# Side-chain replacements in a minibinder against a HypC-family chaperone

A phenylalanine on one of the target's strands is the landmark of this site, with side chains from several binder helices gathered around its ring. The target is a HypC/HybG/HupF family hydrogenase formation chaperone from Bacillota, and the binder is a helical miniprotein of 72 residues. All structures here are predicted, and the binding verdicts are computed from them rather than measured.

Target sequence: MCLAICGEIKSLELPFARVNVNGIETQINIELVSELKIGDHVLIHAGFAIEKINNEYFDYLNKTFKKMLEEDDYYDK

Starting binder: SPNLSREVLRYLLEFYRYYRAGDEARAWEVIERGLEEAARRGEAEALKELFKELAGFPSYDDIIRAIEEMLA

This is the structural model for those sequences.
């Protein structure tokens, strides 16, 4: 958990892909994970895609993170 | 546990040392050689499995210590 981040595949050119991580696009190596497609979500470690994660789980993490930021602002008196 | 040769483990160790130091150019050069060597030895799947396990570690220092112990 600590050293892995999540990203969305935006384009593929083996052995690399461009991924969006929180609005920043970067290049990663995808040689370790088979059958990736544009729109897939991956865990990224040390510049490599290490695991494909499903879109429902990715959306859940993003909504939970975004909601925590909004609640922090909202409850400030 | 992964069946990785000492040579492939040394490439992986050097990769994480360069990556921790912020020398991405050298880190990428080393891991490319490590991936090629793993393929030549039939160890590509073992390397992938270890990489996934190491991604669960809390820090690069812990990763490096673990690989050093494997090589000891």
């Amino acid at each position: 958990m600590c050293l892995a981040i999540c990203g969305e595949i935006k384009s593929l050119e083996l052995p690399f892909a461009r991924v969006n991580v929180n609005g920043i696009e970067t290049q990663i190596n995808i040689e370790l994970v088979s059958e990736l497609k544009i729109g897939d979500h991956v865990l990224i470690h040390a510049g490599f895609a290490i695991e494909k994660i499903n879109n429902e789980y990715f959306d859940y993490l993003n909504k939970t993170f975004k909601k925590m930021l909004e609640e922090d602002d909202y409850y400030d008196k | 546990s992964p069946n990785l040769s000492r040579e492939v483990l040394r490439y992986l160790l050097e990769f994480y040392r360069y990556y921790r130091a912020g020398d991405e150019a050298r880190a990428w050069e080393v891991i490319e050689r490590g991936l090629e060597e793993a393929a030549r030895r039939g160890e590509a799947e073992a390397l992938k499995e270890l990489f996934k396990e190491l991604a669960g570690f809390p820090s690069y220092d812990d990763i490096i210590r673990a690989i050093e112990e494997m090589l000891a």

That phenylalanine is target F48, and at the start it meets binder F15, W28, I31, L35 and F51. Nearby, binder Y16 and A55 lie against target H45, while binder Y60 and I63 cover target L3. Each candidate is built on the running best, initially the starting binder, and compared with it. Replacements always refer to the binder.

## Candidate 1: Y16N

Our calculations indicate that Y16N strongly disfavors complex formation with the target. On helix 1, binder Y16 rests against target H45 and forms a hydrogen bond with it. With asparagine there, the binder cannot be placed reliably, so its new contacts are unknown. Asparagine can form hydrogen bonds too, but it probably lacks the reach and broad surface that tyrosine offers the histidine. Y16 stays.

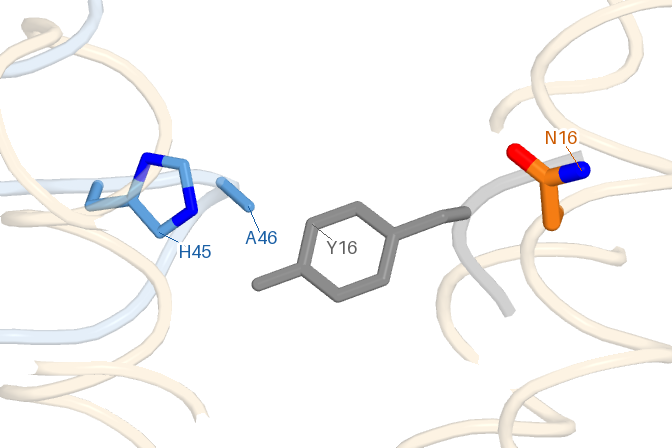
Y16N laid onto the earlier design's pose, with the old side chain in gray, the new one in orange, and target H45 and A46 in blue. These views use one predicted model apiece and draw its polar contacts as dashes; the description keeps to bonds found in a majority of the models.

## Candidate 2: K48R

Predicted binding to the target is preserved under K48R. Binder K48, on helix 3, leans on target L32, and arginine does the same. Both carry a positive charge beyond a hydrocarbon stem, which is presumably what the leucine accepts. A backbone hydrogen bond also appears between binder A55 and target L3, without evident benefit. The running best is unchanged.

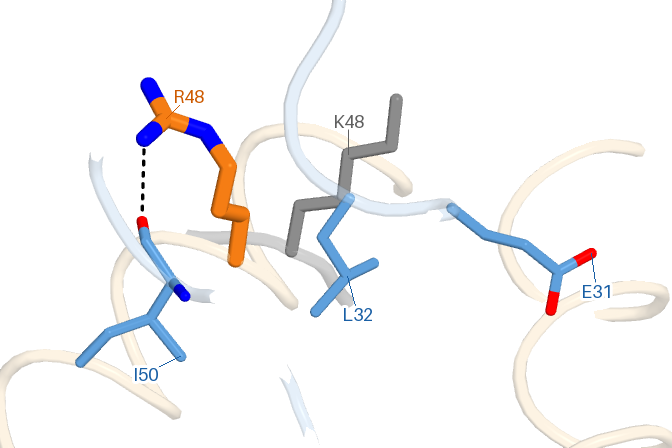
K48R beside target E31, L32 and I50.

## Candidate 3: F51A

F51A is probably a neutral change for modelled binding. Binder F51, on helix 3, contacts target L32 and F48, whereas alanine only grazes target H45 and I50. The backbone hydrogen bond from binder A55 to target L3 appears here too. Either the ring contributes little overall or that bond offsets its loss, so a visible contact need not be an essential one. The replacement is not carried forward.

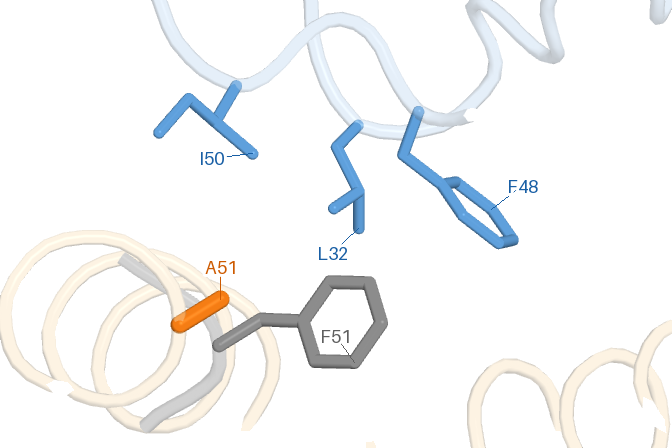
F51A with target L32, F48 and I50.

## Candidate 4: K48N

K48N is predicted to leave the binder neither tighter nor looser than the running best. Where lysine lies against target L32, the shorter, uncharged asparagine hardly reaches it. This suggests that neither the charge nor the length of lysine is required here. The running best keeps K48.

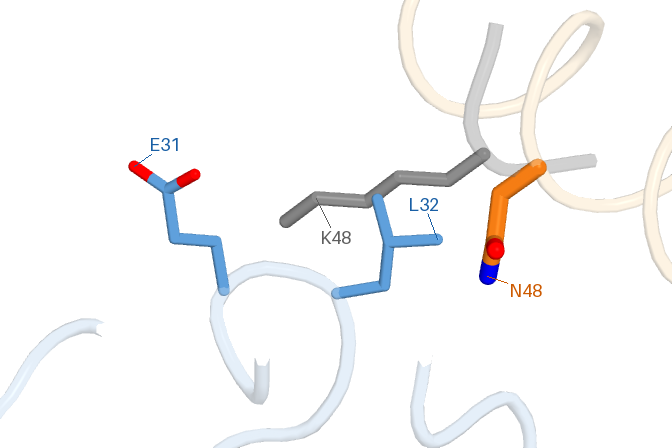
K48N next to target E31 and L32.

## Candidate 5: A55N

The calculations indicate that A55N disfavors complex formation. Binder A55, on helix 3, sits against target H45, and the asparagine variant has no dependable modelled arrangement. A plausible reading is that a larger, polar amide fits poorly in a space suited to a methyl group. Alanine is retained.

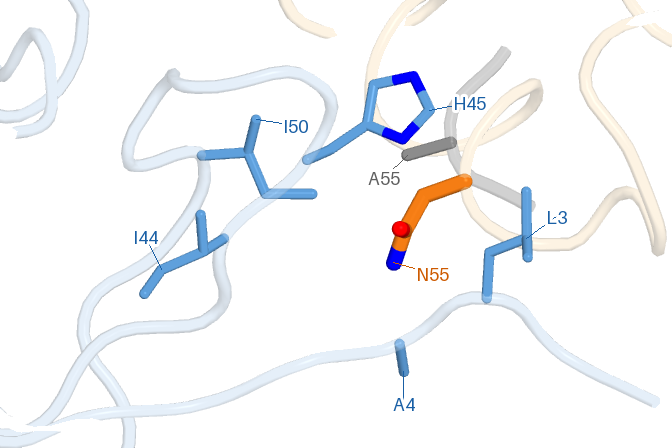
A55N among target L3, A4, I44, H45 and I50.

## Candidate 6: P58E

Under P58E, computed binding is essentially preserved. Binder P58 lies in a loop and only brushes target C2 and L3. Glutamate instead settles against target M1, and binder F57 gains a backbone hydrogen bond with target L3. The contacts do not explain why these additions bring no advantage, and the replacement is set aside.

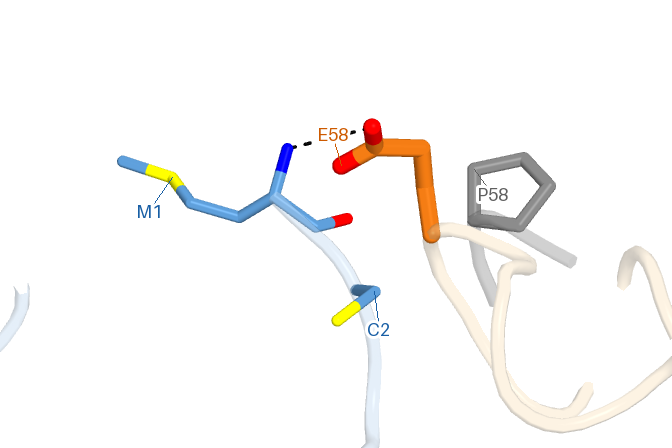
P58E near target M1 and C2.

## Candidate 7: Y16F

Y16F probably gives a worse binder, according to the prediction. Phenylalanine keeps the ring of binder Y16 but lacks the hydroxyl that can hydrogen-bond to target H45. No trustworthy placement emerges for this variant. Because the chemical difference is so small, the result suggests that the hydroxyl matters and that a ring alone is insufficient. Tyrosine remains.

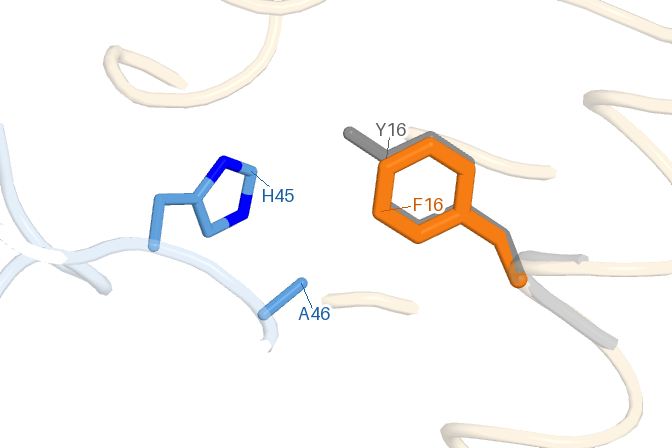
Y16F with target H45 and A46.

## Candidate 8: Y16T

Y16T is expected to make the binder looser than the running best. Threonine offers a hydroxyl, but on a short, branched side chain that is also less suited to a helix. The modelled complex is again too uncertain to read. Taken together, asparagine, phenylalanine and threonine suggest that target H45 favors both a ring and a hydroxyl held at its far end. Y16 is kept.

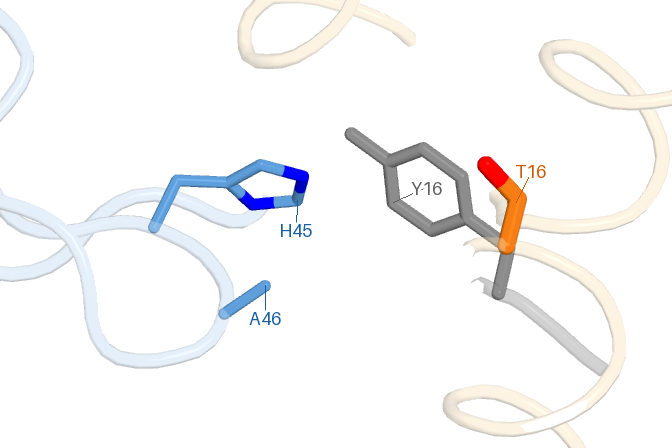
Y16T beside target H45 and A46.

## Candidate 9: Y19W and A44I

Our calculations indicate that Y19W and A44I together favor complex formation. On helix 1, binder Y19 contacts target A46 and forms a hydrogen bond to the backbone of target G47. Tryptophan gives up that bond and lies across both residues. Alanine and glycine leave the backbone of this loop accessible, which may suit a broad, flat ring.

Binder position 44, on helix 3, makes no persistent target contact as either alanine or isoleucine. The visible interface change is therefore at position 19, but neither replacement is tested alone, so the credit belongs to the pair. Both enter the new running best.

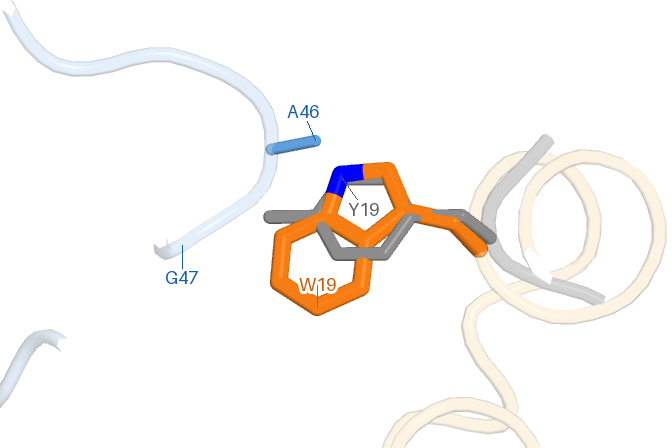
Y19W against target A46 and G47.

## Candidate 10: K52Y

Modelled binding is preserved under K52Y. Binder K52, on helix 3, rests on target I50. Tyrosine keeps that contact and adds both packing and a hydrogen bond with target E51. One possible reason for the even result is that these gains are balanced by the loss of a positive charge near the glutamate. The running best retains lysine.

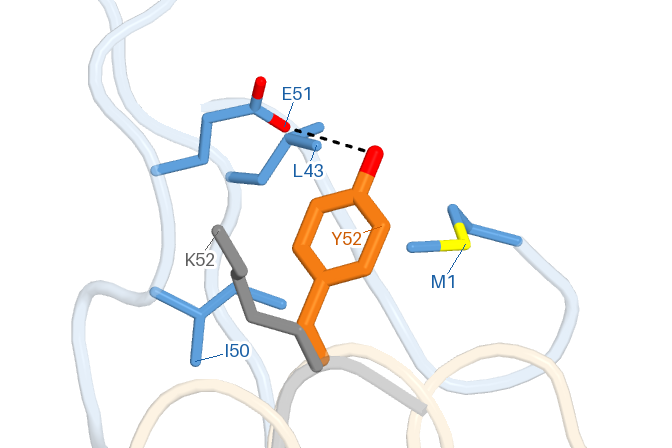
K52Y with target M1, L43, I50 and E51.

## Candidate 11: F15Y

The prediction marks F15Y as probably a worse binder. Binder F15, on helix 1, nestles against target A46 and F48. Tyrosine maintains both contacts and adds a hydrogen bond to the backbone of target A46, so the contacts alone do not account for the decline. Stripping water from a hydroxyl in these nonpolar surroundings may cost more than the bond returns. F15 stays.

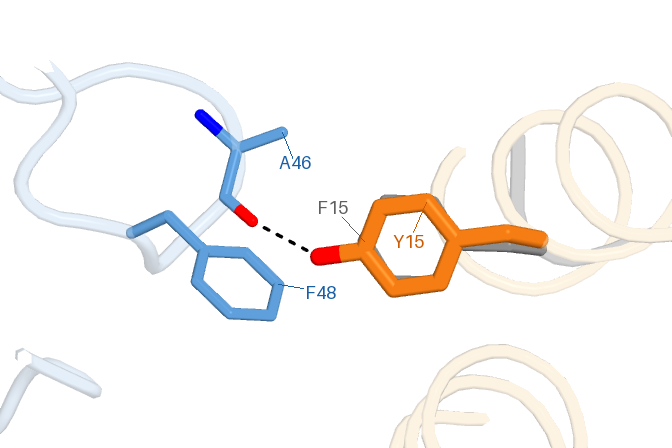
F15Y next to target A46 and F48.

## Candidate 12: L35R

L35R likely makes the binder looser than the running best in the model. Binder L35, on helix 2, belongs to the group around target F48. Arginine loses that contact and makes only a glancing approach to target E31, while binder F51 picks up a contact with target I50. A nearby opposite charge seems to be poor compensation for lost hydrophobic packing. The replacement is dropped.

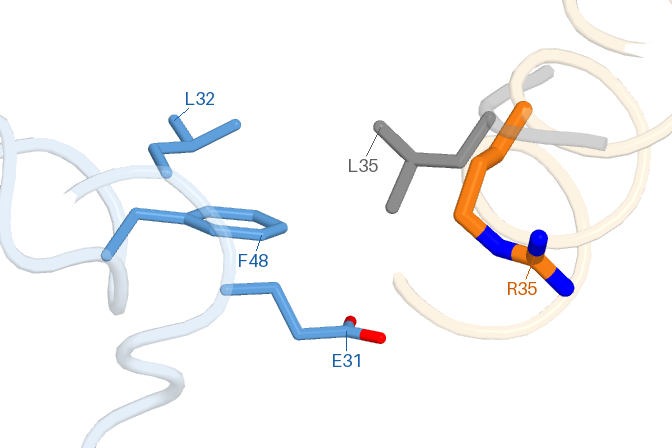
L35R with target E31, L32 and F48.

## Candidate 13: L35V

By our calculations, L35V disfavors complex formation. Valine is hydrophobic like leucine, but it is shorter and holds no lasting contact with the target. Both valine and arginine give up the contact with target F48, which suggests that this position needs reach as well as nonpolar character. Valine's lower helix propensity may add to the cost. Leucine is kept.

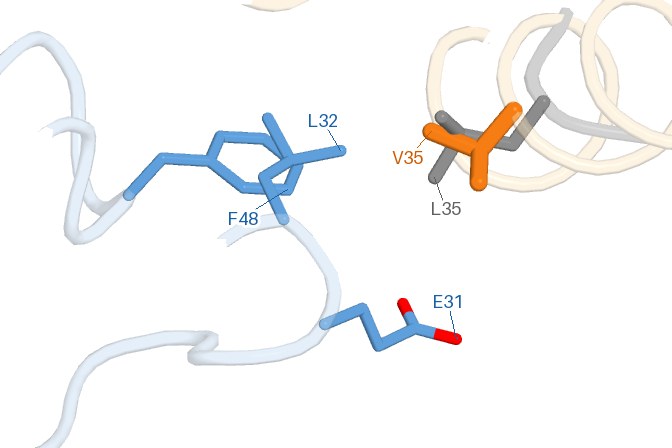
L35V near target E31, L32 and F48.

## Candidate 14: F51M

Predicted binding to the target improves under F51M. In the running best, binder F51 touches target L32, H45 and F48, whereas methionine engages only target F48. Since alanine is tolerated here in the starting binder, the rigid ring may bring about as much strain as benefit. A flexible methionine could keep useful packing with less of that strain. M51 joins W19 and I44 in the new running best.

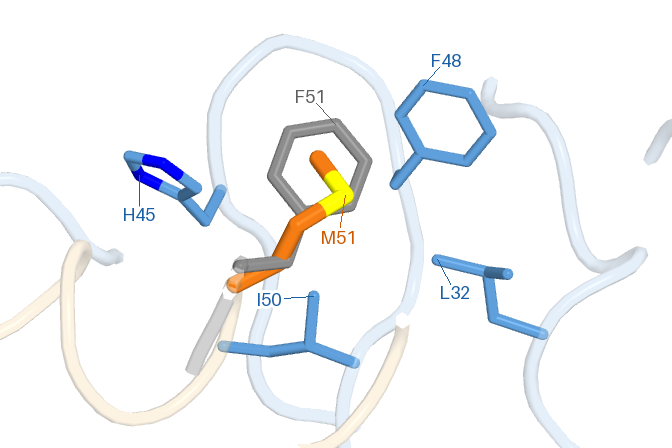
F51M among target L32, H45, F48 and I50.

## Candidate 15: F15Y

F15Y, now made alongside M51, is computed to be probably a worse binder. As before, tyrosine keeps the phenylalanine's contacts with target A46 and F48 and adds a hydrogen bond to the A46 backbone. The same result in both backgrounds supports the inference that the hydroxyl itself is unwelcome here. The running best keeps F15.

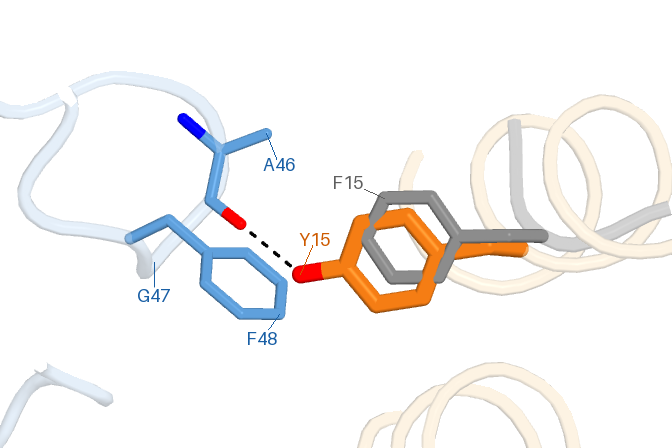
F15Y beside target A46, G47 and F48.

## Candidate 16: K48A

K48A is predicted to make the binder tighter than the running best. Alanine still contacts target L32, and the neighboring binder L47 now meets that leucine too. A small, helix-favoring side chain may let helix 3 settle more snugly, in a way that long arginine and polar asparagine do not. Those neutral replacements are made in the starting binder, however, so the comparison is indirect. A48 is carried forward.

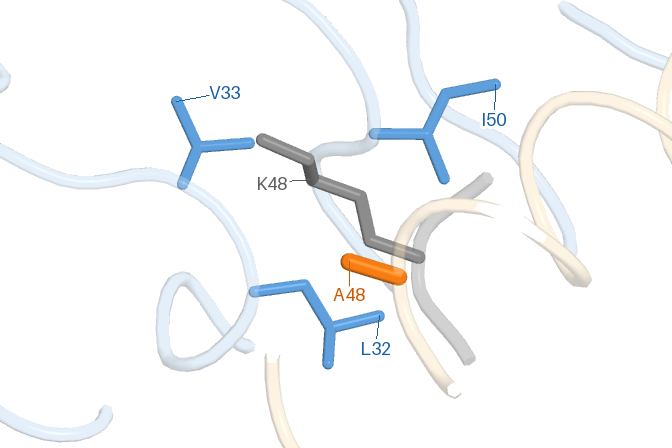
K48A with target L32, V33 and I50.

## The design with Y19W, A44I, K48A and F51M

Candidate 16 is the best design overall. It ranks far above the starting binder in predicted binding, and its interface is modelled with confidence.

Final binder: SPNLSREVLRYLLEFYRYWRAGDEARAWEVIERGLEEAARRGEIEALAELMKELAGFPSYDDIIRAIEEMLA

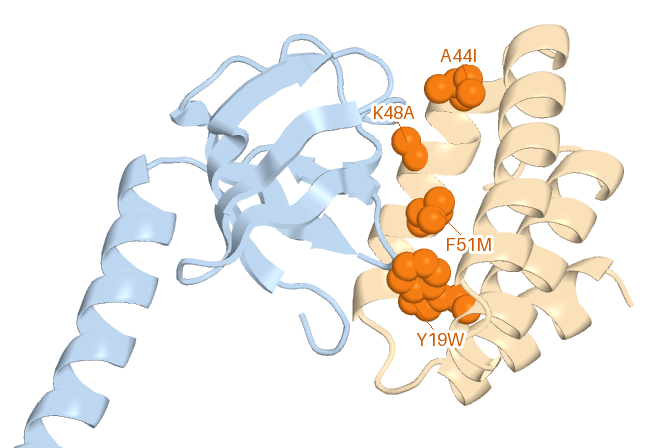
The whole final complex, with the target in pale blue, the binder in pale orange, and the side chains changed by Y19W, A44I, K48A and F51M as orange spheres.

## What this target wants from a binder

The predictions favor a nonpolar enclosure for target F48, built from binder F15, W28, I31, L35 and M51. Among the residues compared, phenylalanine suits position 15, leucine suits 35 and methionine suits 51. At target H45, they favor tyrosine at binder position 16, supplying both packing and a hydrogen bond, and a small alanine at 55.

Around this center, the preferred design lays W19 over target A46 and G47, a choice supported only together with I44. Binder A48 and L47 meet target L32, and binder K52 lies against target I50 and E51. Target L3 receives packing from binder Y60 and I63 and a backbone hydrogen bond from A55. The roles of binder W28, I31, L47, Y60 and I63 rest on modelled contacts alone, since none is varied.

The predictions argue against asparagine, threonine or phenylalanine at binder position 16, asparagine at 55, valine or arginine at 35, and tyrosine at 15. They also give no automatic reward for an extra hydrogen bond, as K52Y and P58E are neutral and F15Y is unfavorable. What they favor is keeping the tyrosine–histidine pairing and fitting nonpolar side chains of suitable size around target F48 and L32.